Scientist: The target is a sister chromatid cohesion protein, pds5-like, from Mesangiospermae, possibly just one domain of it: MSSSEQELEEQLKETGNSLLNTPSATDELLKLLDDANDLLDNVEQGPPRSMQDALLPLMKALISNELLRHSDVDVKLSVASCLTQITRITAPDAPYDDERMKV

The starting binder is a nanobody: EVQLVESGGGLVQPGGSLRLSCAASGRTSRTGIFGWFRQAPGQEREFVALIAWAIGWTDYSDSAKGRFTISRDNAKNTVYLQMNSLKPEDTGVYFCAAFPARRPDLAYWGQGTQVTVSS

Here is the predicted structure of the unmutated complex.
Amino acid sequence: MSSSEQELEEQLKETGNSLLNTPSATDELLKLLDDANDLLDNVEQGPPRSMQDALLPLMKALISNELLRHSDVDVKLSVASCLTQITRITAPDAPYDDERMKV
Amino acid sequence: EVQLVESGGGLVQPGGSLRLSCAASGRTSRTGIFGWFRQAPGQEREFVALIAWAIGWTDYSDSAKGRFTISRDNAKNTVYLQMNSLKPEDTGVYFCAAFPARRPDLAYWGQGTQVTVSS
Repeated sequence: MSSSEQELEEQLKETGNSLLNTPSATDELLKLLDDANDLLDNVEQGPPRSMQDALLPLMKALISNELLRHSDVDVKLSVASCLTQITRITAPDAPYDDERMKV
Repeated sequence: EVQLVESGGGLVQPGGSLRLSCAASGRTSRTGIFGWFRQAPGQEREFVALIAWAIGWTDYSDSAKGRFTISRDNAKNTVYLQMNSLKPEDTGVYFCAAFPARRPDLAYWGQGTQVTVSS
């Protein structure tokens, strides 16, 4: 595993953990989601197990009720963007079951 | 580059239904996010509904929830808004928007279709 992949894994874990403690300020939340989108853009489909594990905090945070049904439209767009990227990364496996997406 | 063309607007009585269509052409991405927004005269454009194309996830404004349904047709590259139980306050120009998944701040907008709900 390259040092750039280790750095990406660390940043994904950090960003995911920060989103699990959702900032109350919308600007801070949007910055974290933008960071998450940039990091996800660097993850290839079918990643190795260490990268899959690095994604778990972010994947959990994104389907929390606070993020999945946030009232701010820019937050909605950023969450949708992150979920779309995660779906690309895990394809052909679904990253979540349909029941979790109905919150 | 994406081009969006809305259709299906018109005059309808309160309680009526309309189905809006948004045909996407150009280099559309099935990883994109699509939405419907509306604007009444003198008002800012407001969010109505959103769909993340690849995953089928949808969300709605409070005013649309329970009455409106956003959907997509992969074969036609088209997004729909089914509007039921229409009220006069739903009157406005309805715009389709496409947001690239990697750059959701870079929206593409259609020209809009007029919806008028009046008795």

With each chain numbered sequentially, where do they meet?

Colleague: On a helical surface of the target. The nanobody's framework residues F37 and F47 cover target V73, while its CDR1 and CDR2 reach target K76, L77, A80 and their neighbors. CDR3 runs past target L77 and S81 toward the acidic D41. Every structure and every effect on binding described here is computed, not measured.

Scientist: Each trial modifies the incumbent, the best design so far. What does the nanobody substitution F99L do?

Colleague: It is strongly disfavored by the calculation. F99, in CDR3, rests against target L77, and with leucine there is no reliable model of the complex. Leucine is hydrophobic too, so the ring's size or flat shape may matter.

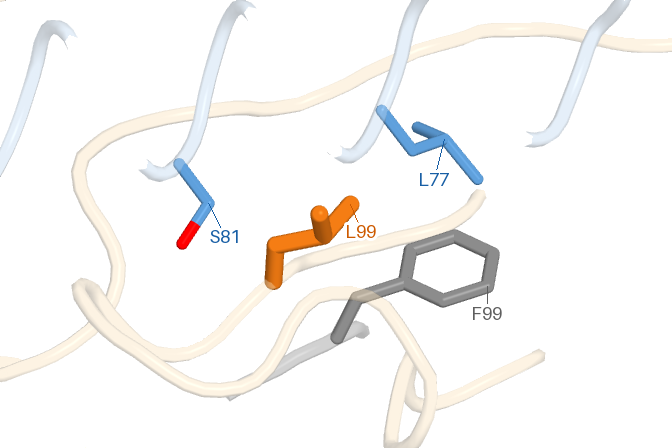
F99L near target L77 and S81, with the old side chain gray, the new one orange and target residues blue. Dashes in these pictures mark polar contacts in a single prediction; the text follows the consensus of the predictions, so the two can differ.

Scientist: What about W57G, in CDR2?

Colleague: The calculation strongly disfavors it. The tryptophan spans target L68, R69, A80 and M101, and the glycine variant has no dependable placement. Removing the side chain probably leaves that largely nonpolar patch uncovered and loosens the loop.

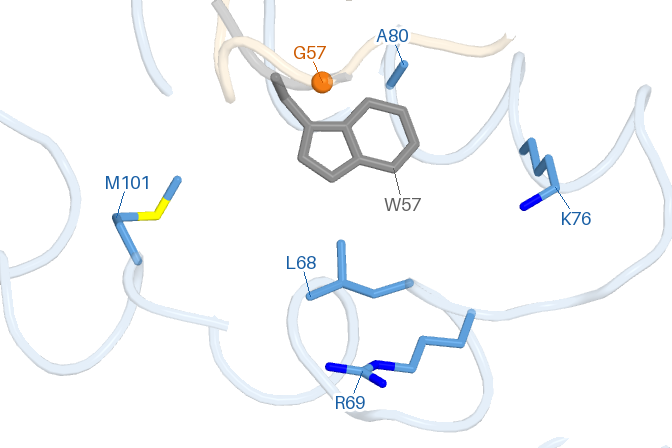
W57G with target L68, R69, K76, A80 and M101.

Scientist: And L50N, also in CDR2?

Colleague: Heavily disfavored as well. L50 lies against target K76 and L77, and with asparagine the binding mode becomes uncertain. A polar amide is presumably a poor partner for a leucine and the hydrocarbon stem of a lysine.

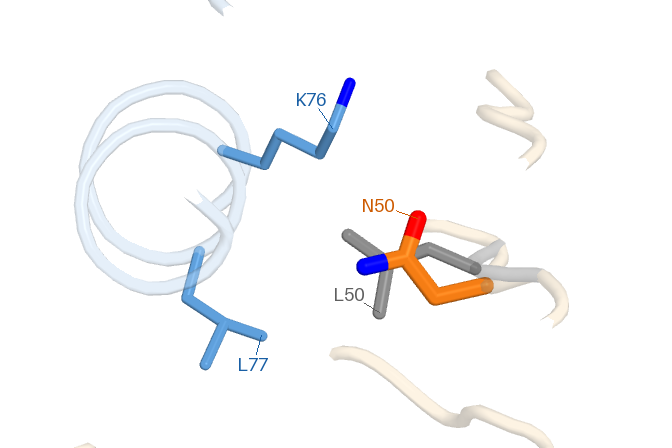
L50N, laid onto the earlier design's pose, with target K76 and L77.

Scientist: How does T58P fare?

Colleague: The calculation is essentially indifferent, so the incumbent stays. This CDR2 position loses its backbone hydrogen bond to target R69. Nanobody W57 trades target A80 for I63, L83 and Y96, while I55 leaves target T87. Either the hydrogen bond matters little or the new packing offsets its loss.

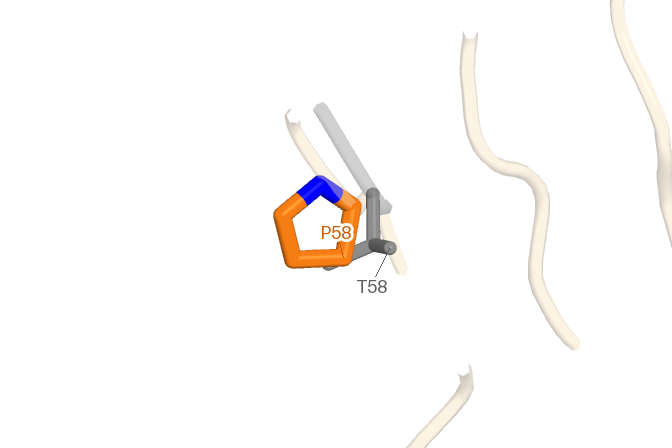
T58P, with no target residue close enough to be drawn.

Scientist: What happens with P104G, in CDR3?

Colleague: It is disfavored. The proline only grazes target L77 and S81, and glycine makes no consistent contact. The loop's R102 gains a salt bridge to target D38 and R103 reaches target L30, but packing on target L77, T84 and D41 is reduced. Proline may help by holding the loop's shape.

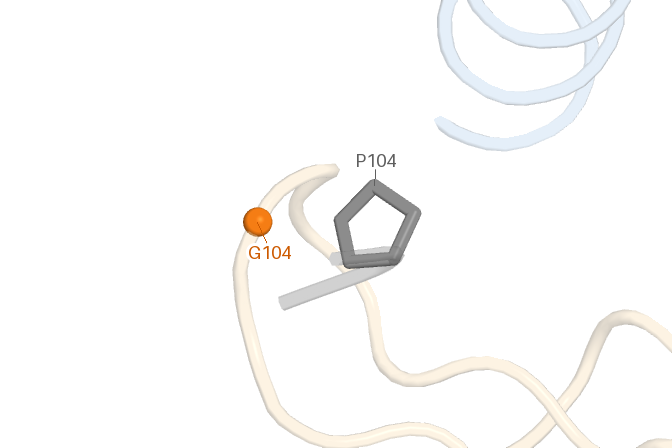
P104G, with the old binder laid onto the new pose and no target residue close enough to be drawn.

Scientist: And R102K, in the same loop?

Colleague: The calculation favors it, and it becomes the incumbent. Lysine keeps arginine's packing and salt bridge with target D41, so the positive charge still meets an acid. Elsewhere, nanobody I55 and W57 gain target Y96 and L83, while contacts with target L77 and T87 are lost. These exchanges don't clearly explain the gain.

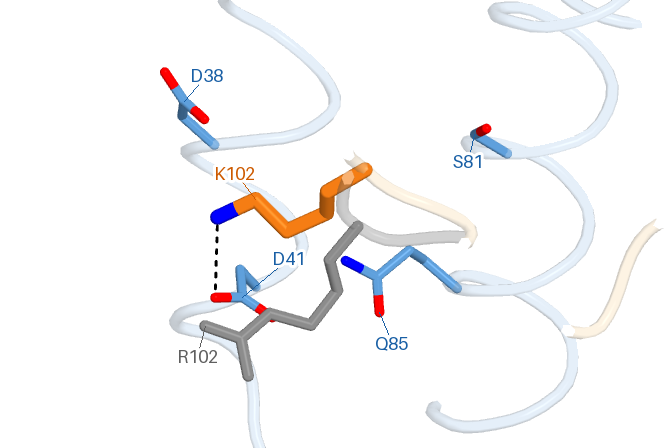
R102K with target D38, D41, S81 and Q85.

Scientist: What does W57Y do?

Colleague: It is about neutral and is not kept. Tyrosine covers the same target residues as the incumbent's tryptophan: L68, A80, L83 and M101. Nanobody T58 and D59 lose their polar links to target R69, while I33 gains target L77. Set beside the glycine result, this suggests that the patch needs a large side chain and that either ring will serve.

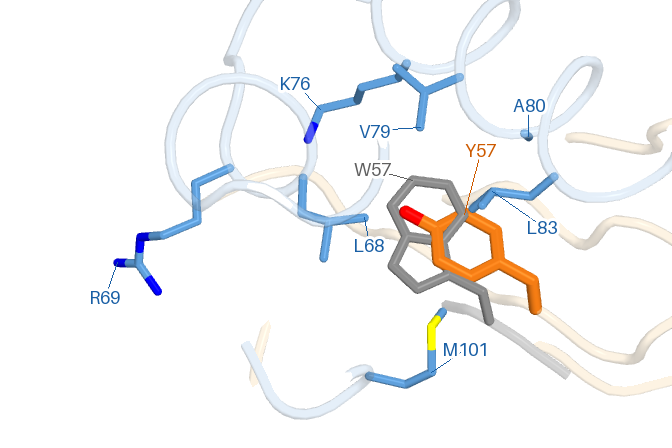
W57Y with target L68, K76, A80, L83 and M101.

Scientist: How about A52Y, in CDR2?

Colleague: Strongly disfavored by the calculation. Alanine just brushes target A80 and T84, and tyrosine leaves no trustworthy bound arrangement. The light contact may mark a tight gap with no room for a ring.

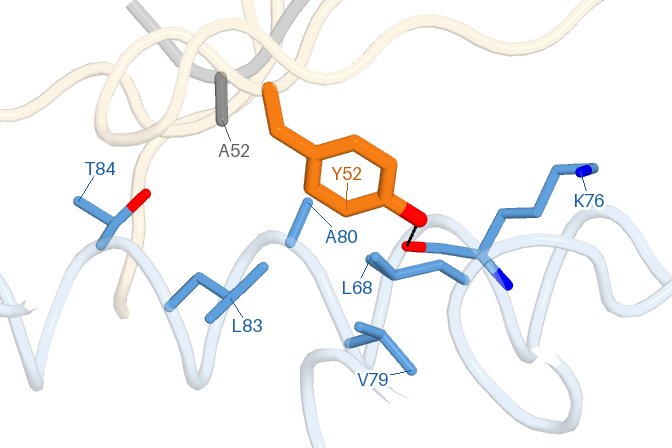
A52Y with target A80, L83 and T84.

Scientist: And A101V, in CDR3?

Colleague: This one is favored and carried forward. Alanine offers a backbone hydrogen bond to target S81. Valine keeps it, adds one to target N37, and nestles against target S81, T84 and Q85. The small branched side chain seems to fill space that alanine leaves open.

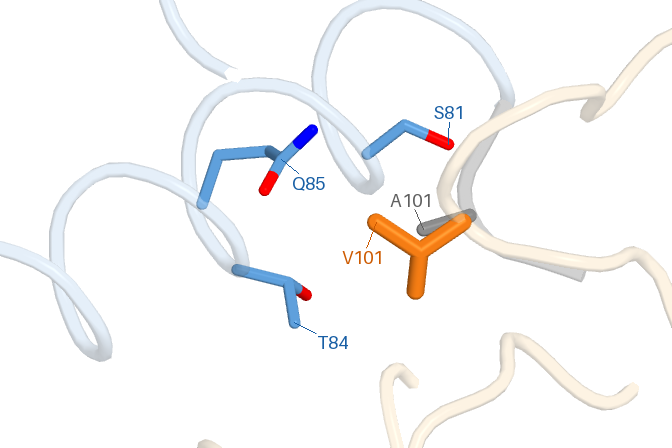
A101V with target S81, T84 and Q85.

Scientist: What comes of I55T/F99Y/V101H?

Colleague: The calculation strongly disfavors the combination, and no credible complex emerges. In the incumbent, I55 of CDR2 meets target L83 and T87, F99 meets L77, and V101 sits by S81, T84 and Q85. Each replacement adds polarity, and histidine adds considerable bulk, but their effects can't be separated.

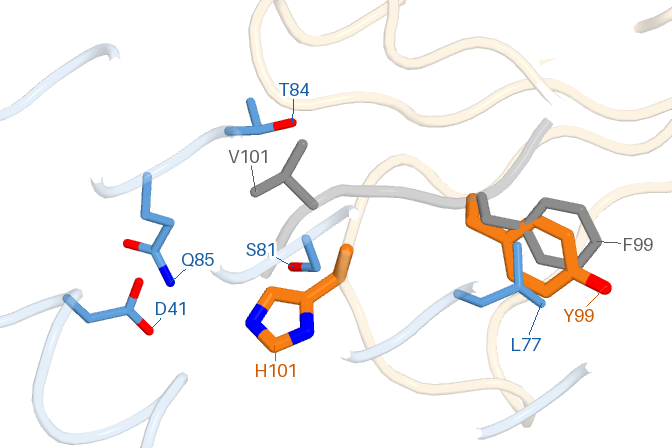
V101H and F99Y with target D41, L77, S81, T84 and Q85.

Scientist: What about F99L on the present incumbent?

Colleague: Again it is heavily disfavored. With the ring against target L77 gone, the nanobody has no convincing position. K102 and V101 do not make up for the loss.

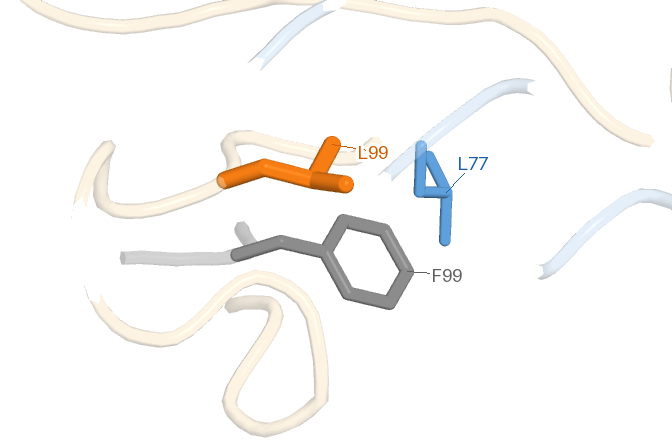
F99L beside target L77.

Scientist: And T31I/F99Y/K102S?

Colleague: Disfavored by the calculation. In CDR1, T31 skims target T84, while isoleucine finds no lasting partner. Y99 retains the contact with target L77. S102 gives up the salt bridge to target D41 and makes a backbone hydrogen bond to N37, and nanobody W57 loses target L68 and M101. The missing charge is a plausible cost, though this trial doesn't isolate it.

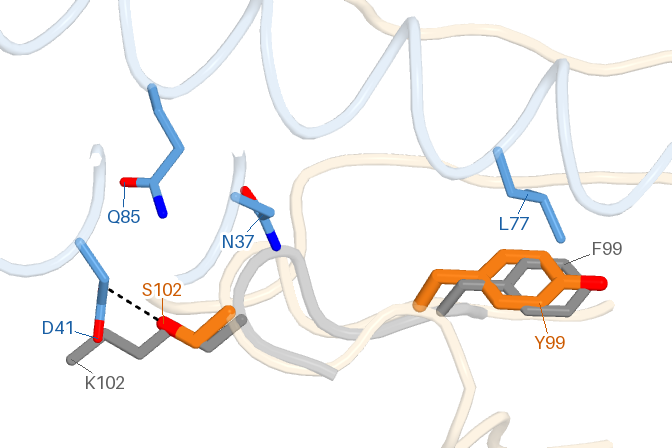
K102S and F99Y with target N37, D41, L77 and Q85.

Scientist: How does F34Y/W57Y/D105R fare?

Colleague: The calculation favors it, and all three substitutions enter the incumbent. Position 34, in CDR1, has no stable target contact before or after. Y57 keeps target L68 and A80 and exchanges M101 for L83. In CDR3, D105 has no regular partner, whereas arginine forms a salt bridge with target D34, lies against D74 and hydrogen-bonds to S78. Reversing the charge beside those acids is an attractive explanation, especially as W57Y alone is neutral on an earlier design, but D105R is not tested alone.

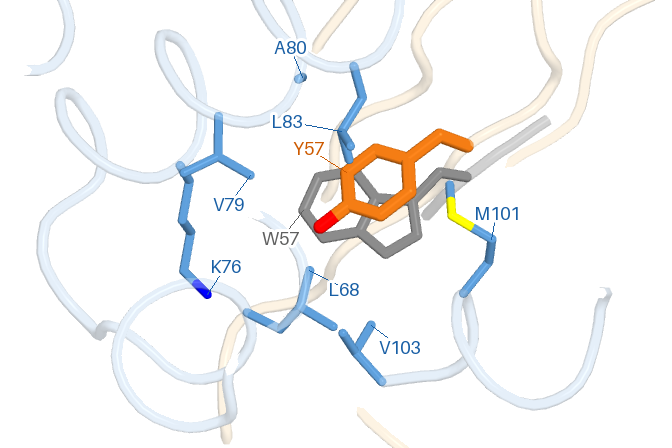
W57Y with target L68, K76, A80, L83 and M101.

Scientist: What about P100G/V101A/K102R, all in CDR3?

Colleague: The calculation sees little difference, and the incumbent stands. Glycine loses proline's faint contact with target S81. Alanine keeps the backbone bond to S81 but loses valine's packing and the bond to target N37. R102 now bridges to both target D38 and D41, while R105 loses target D34 and gains L77. Undoing two favored substitutions costs little here, so their value may depend on the surrounding loop.

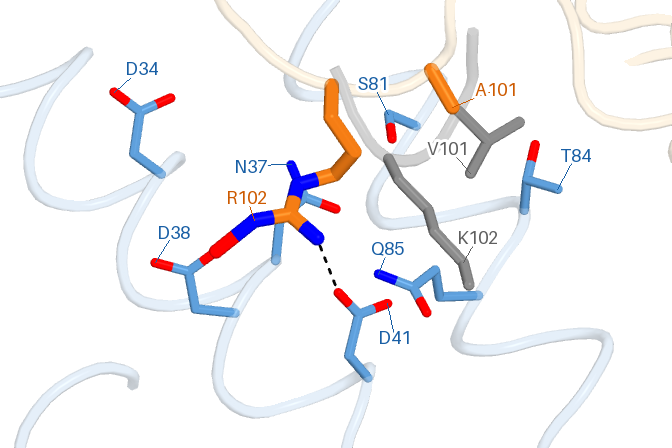
K102R and V101A with target N37, D38, D41, S81, T84 and Q85.

Scientist: And F99D?

Colleague: It is disfavored. Aspartate hardly reaches target L77, which nanobody L106 now contacts, and V101 loses its backbone bonds to target N37 and S81. A short, charged side chain seems a poor replacement for the ring. The contacts don't explain why the penalty is milder than leucine's on earlier incumbents.

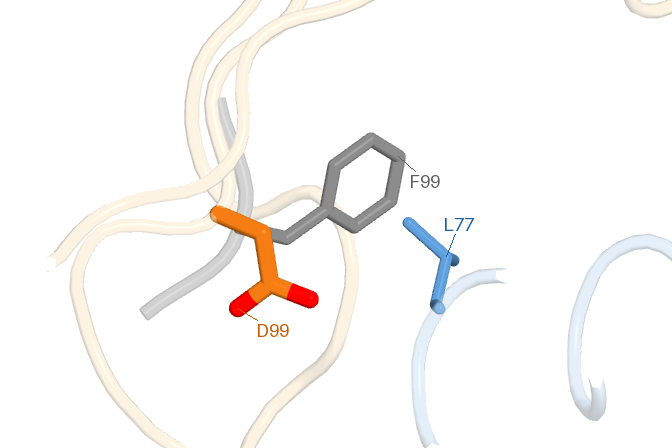
F99D beside target L77.

Scientist: What does I33M do, in CDR1?

Colleague: The calculation disfavors it strongly. Methionine touches the same target residues as isoleucine: L77, A80 and S81. Nanobody Y57 loses target L83 and V101 loses its packing on S81, though L50 and K102 gain contacts. That hardly accounts for so large a drop. Isoleucine's stiffer, branched shape may simply fit better.

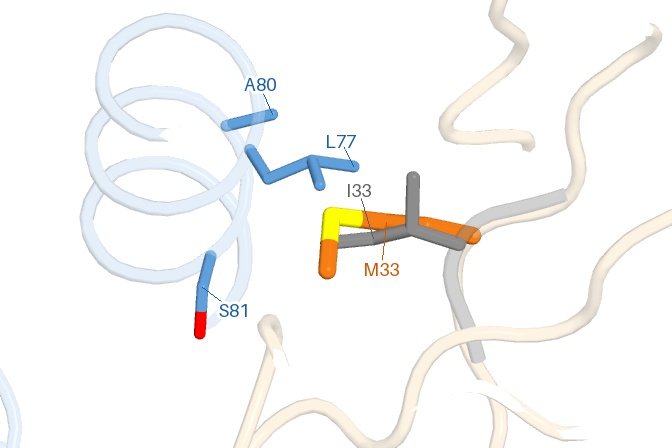
I33M with target L77, A80 and S81.

Scientist: Which design comes out best overall?

Colleague: The one carrying F34Y/W57Y/A101V/R102K/D105R. It is strongly favored over the start, and its interface is predicted with confidence: EVQLVESGGGLVQPGGSLRLSCAASGRTSRTGIYGWFRQAPGQEREFVALIAWAIGYTDYSDSAKGRFTISRDNAKNTVYLQMNSLKPEDTGVYFCAAFPVKRPRLAYWGQGTQVTVSS

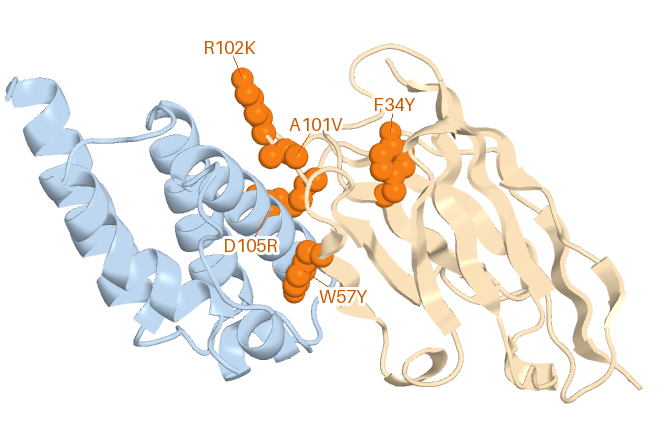
The whole final complex, with the target pale blue, the binder pale orange and the side chains that differ from the start as orange spheres.

Scientist: So what does this target want from a binder?

Colleague: The predictions favor a close-fitting hydrophobic center around target K76, L77 and A80. On the nanobody, that means isoleucine at 33, leucine at 50, phenylalanine at 99 and a small residue at 52. Position 57 suits tryptophan or tyrosine, covering target L68 and A80. Nanobody I55 extends the patch to target L83 and T87, F37 and F47 cover V73, and D59 pairs with K76, though none of these is tested individually.

In CDR3, the predictions favor valine at 101 against target S81, T84 and Q85, and proline at 104. Positive side chains at 102 and probably 105 suit the acidic edge formed by target D41 and D34.

They weigh against stripping the rings from 57 or 99, making 50 polar, crowding 52 and putting glycine at 104. Even conservative hydrophobic swaps at 33 and 99 carry large predicted penalties, so shape appears to matter there as well as hydrophobicity.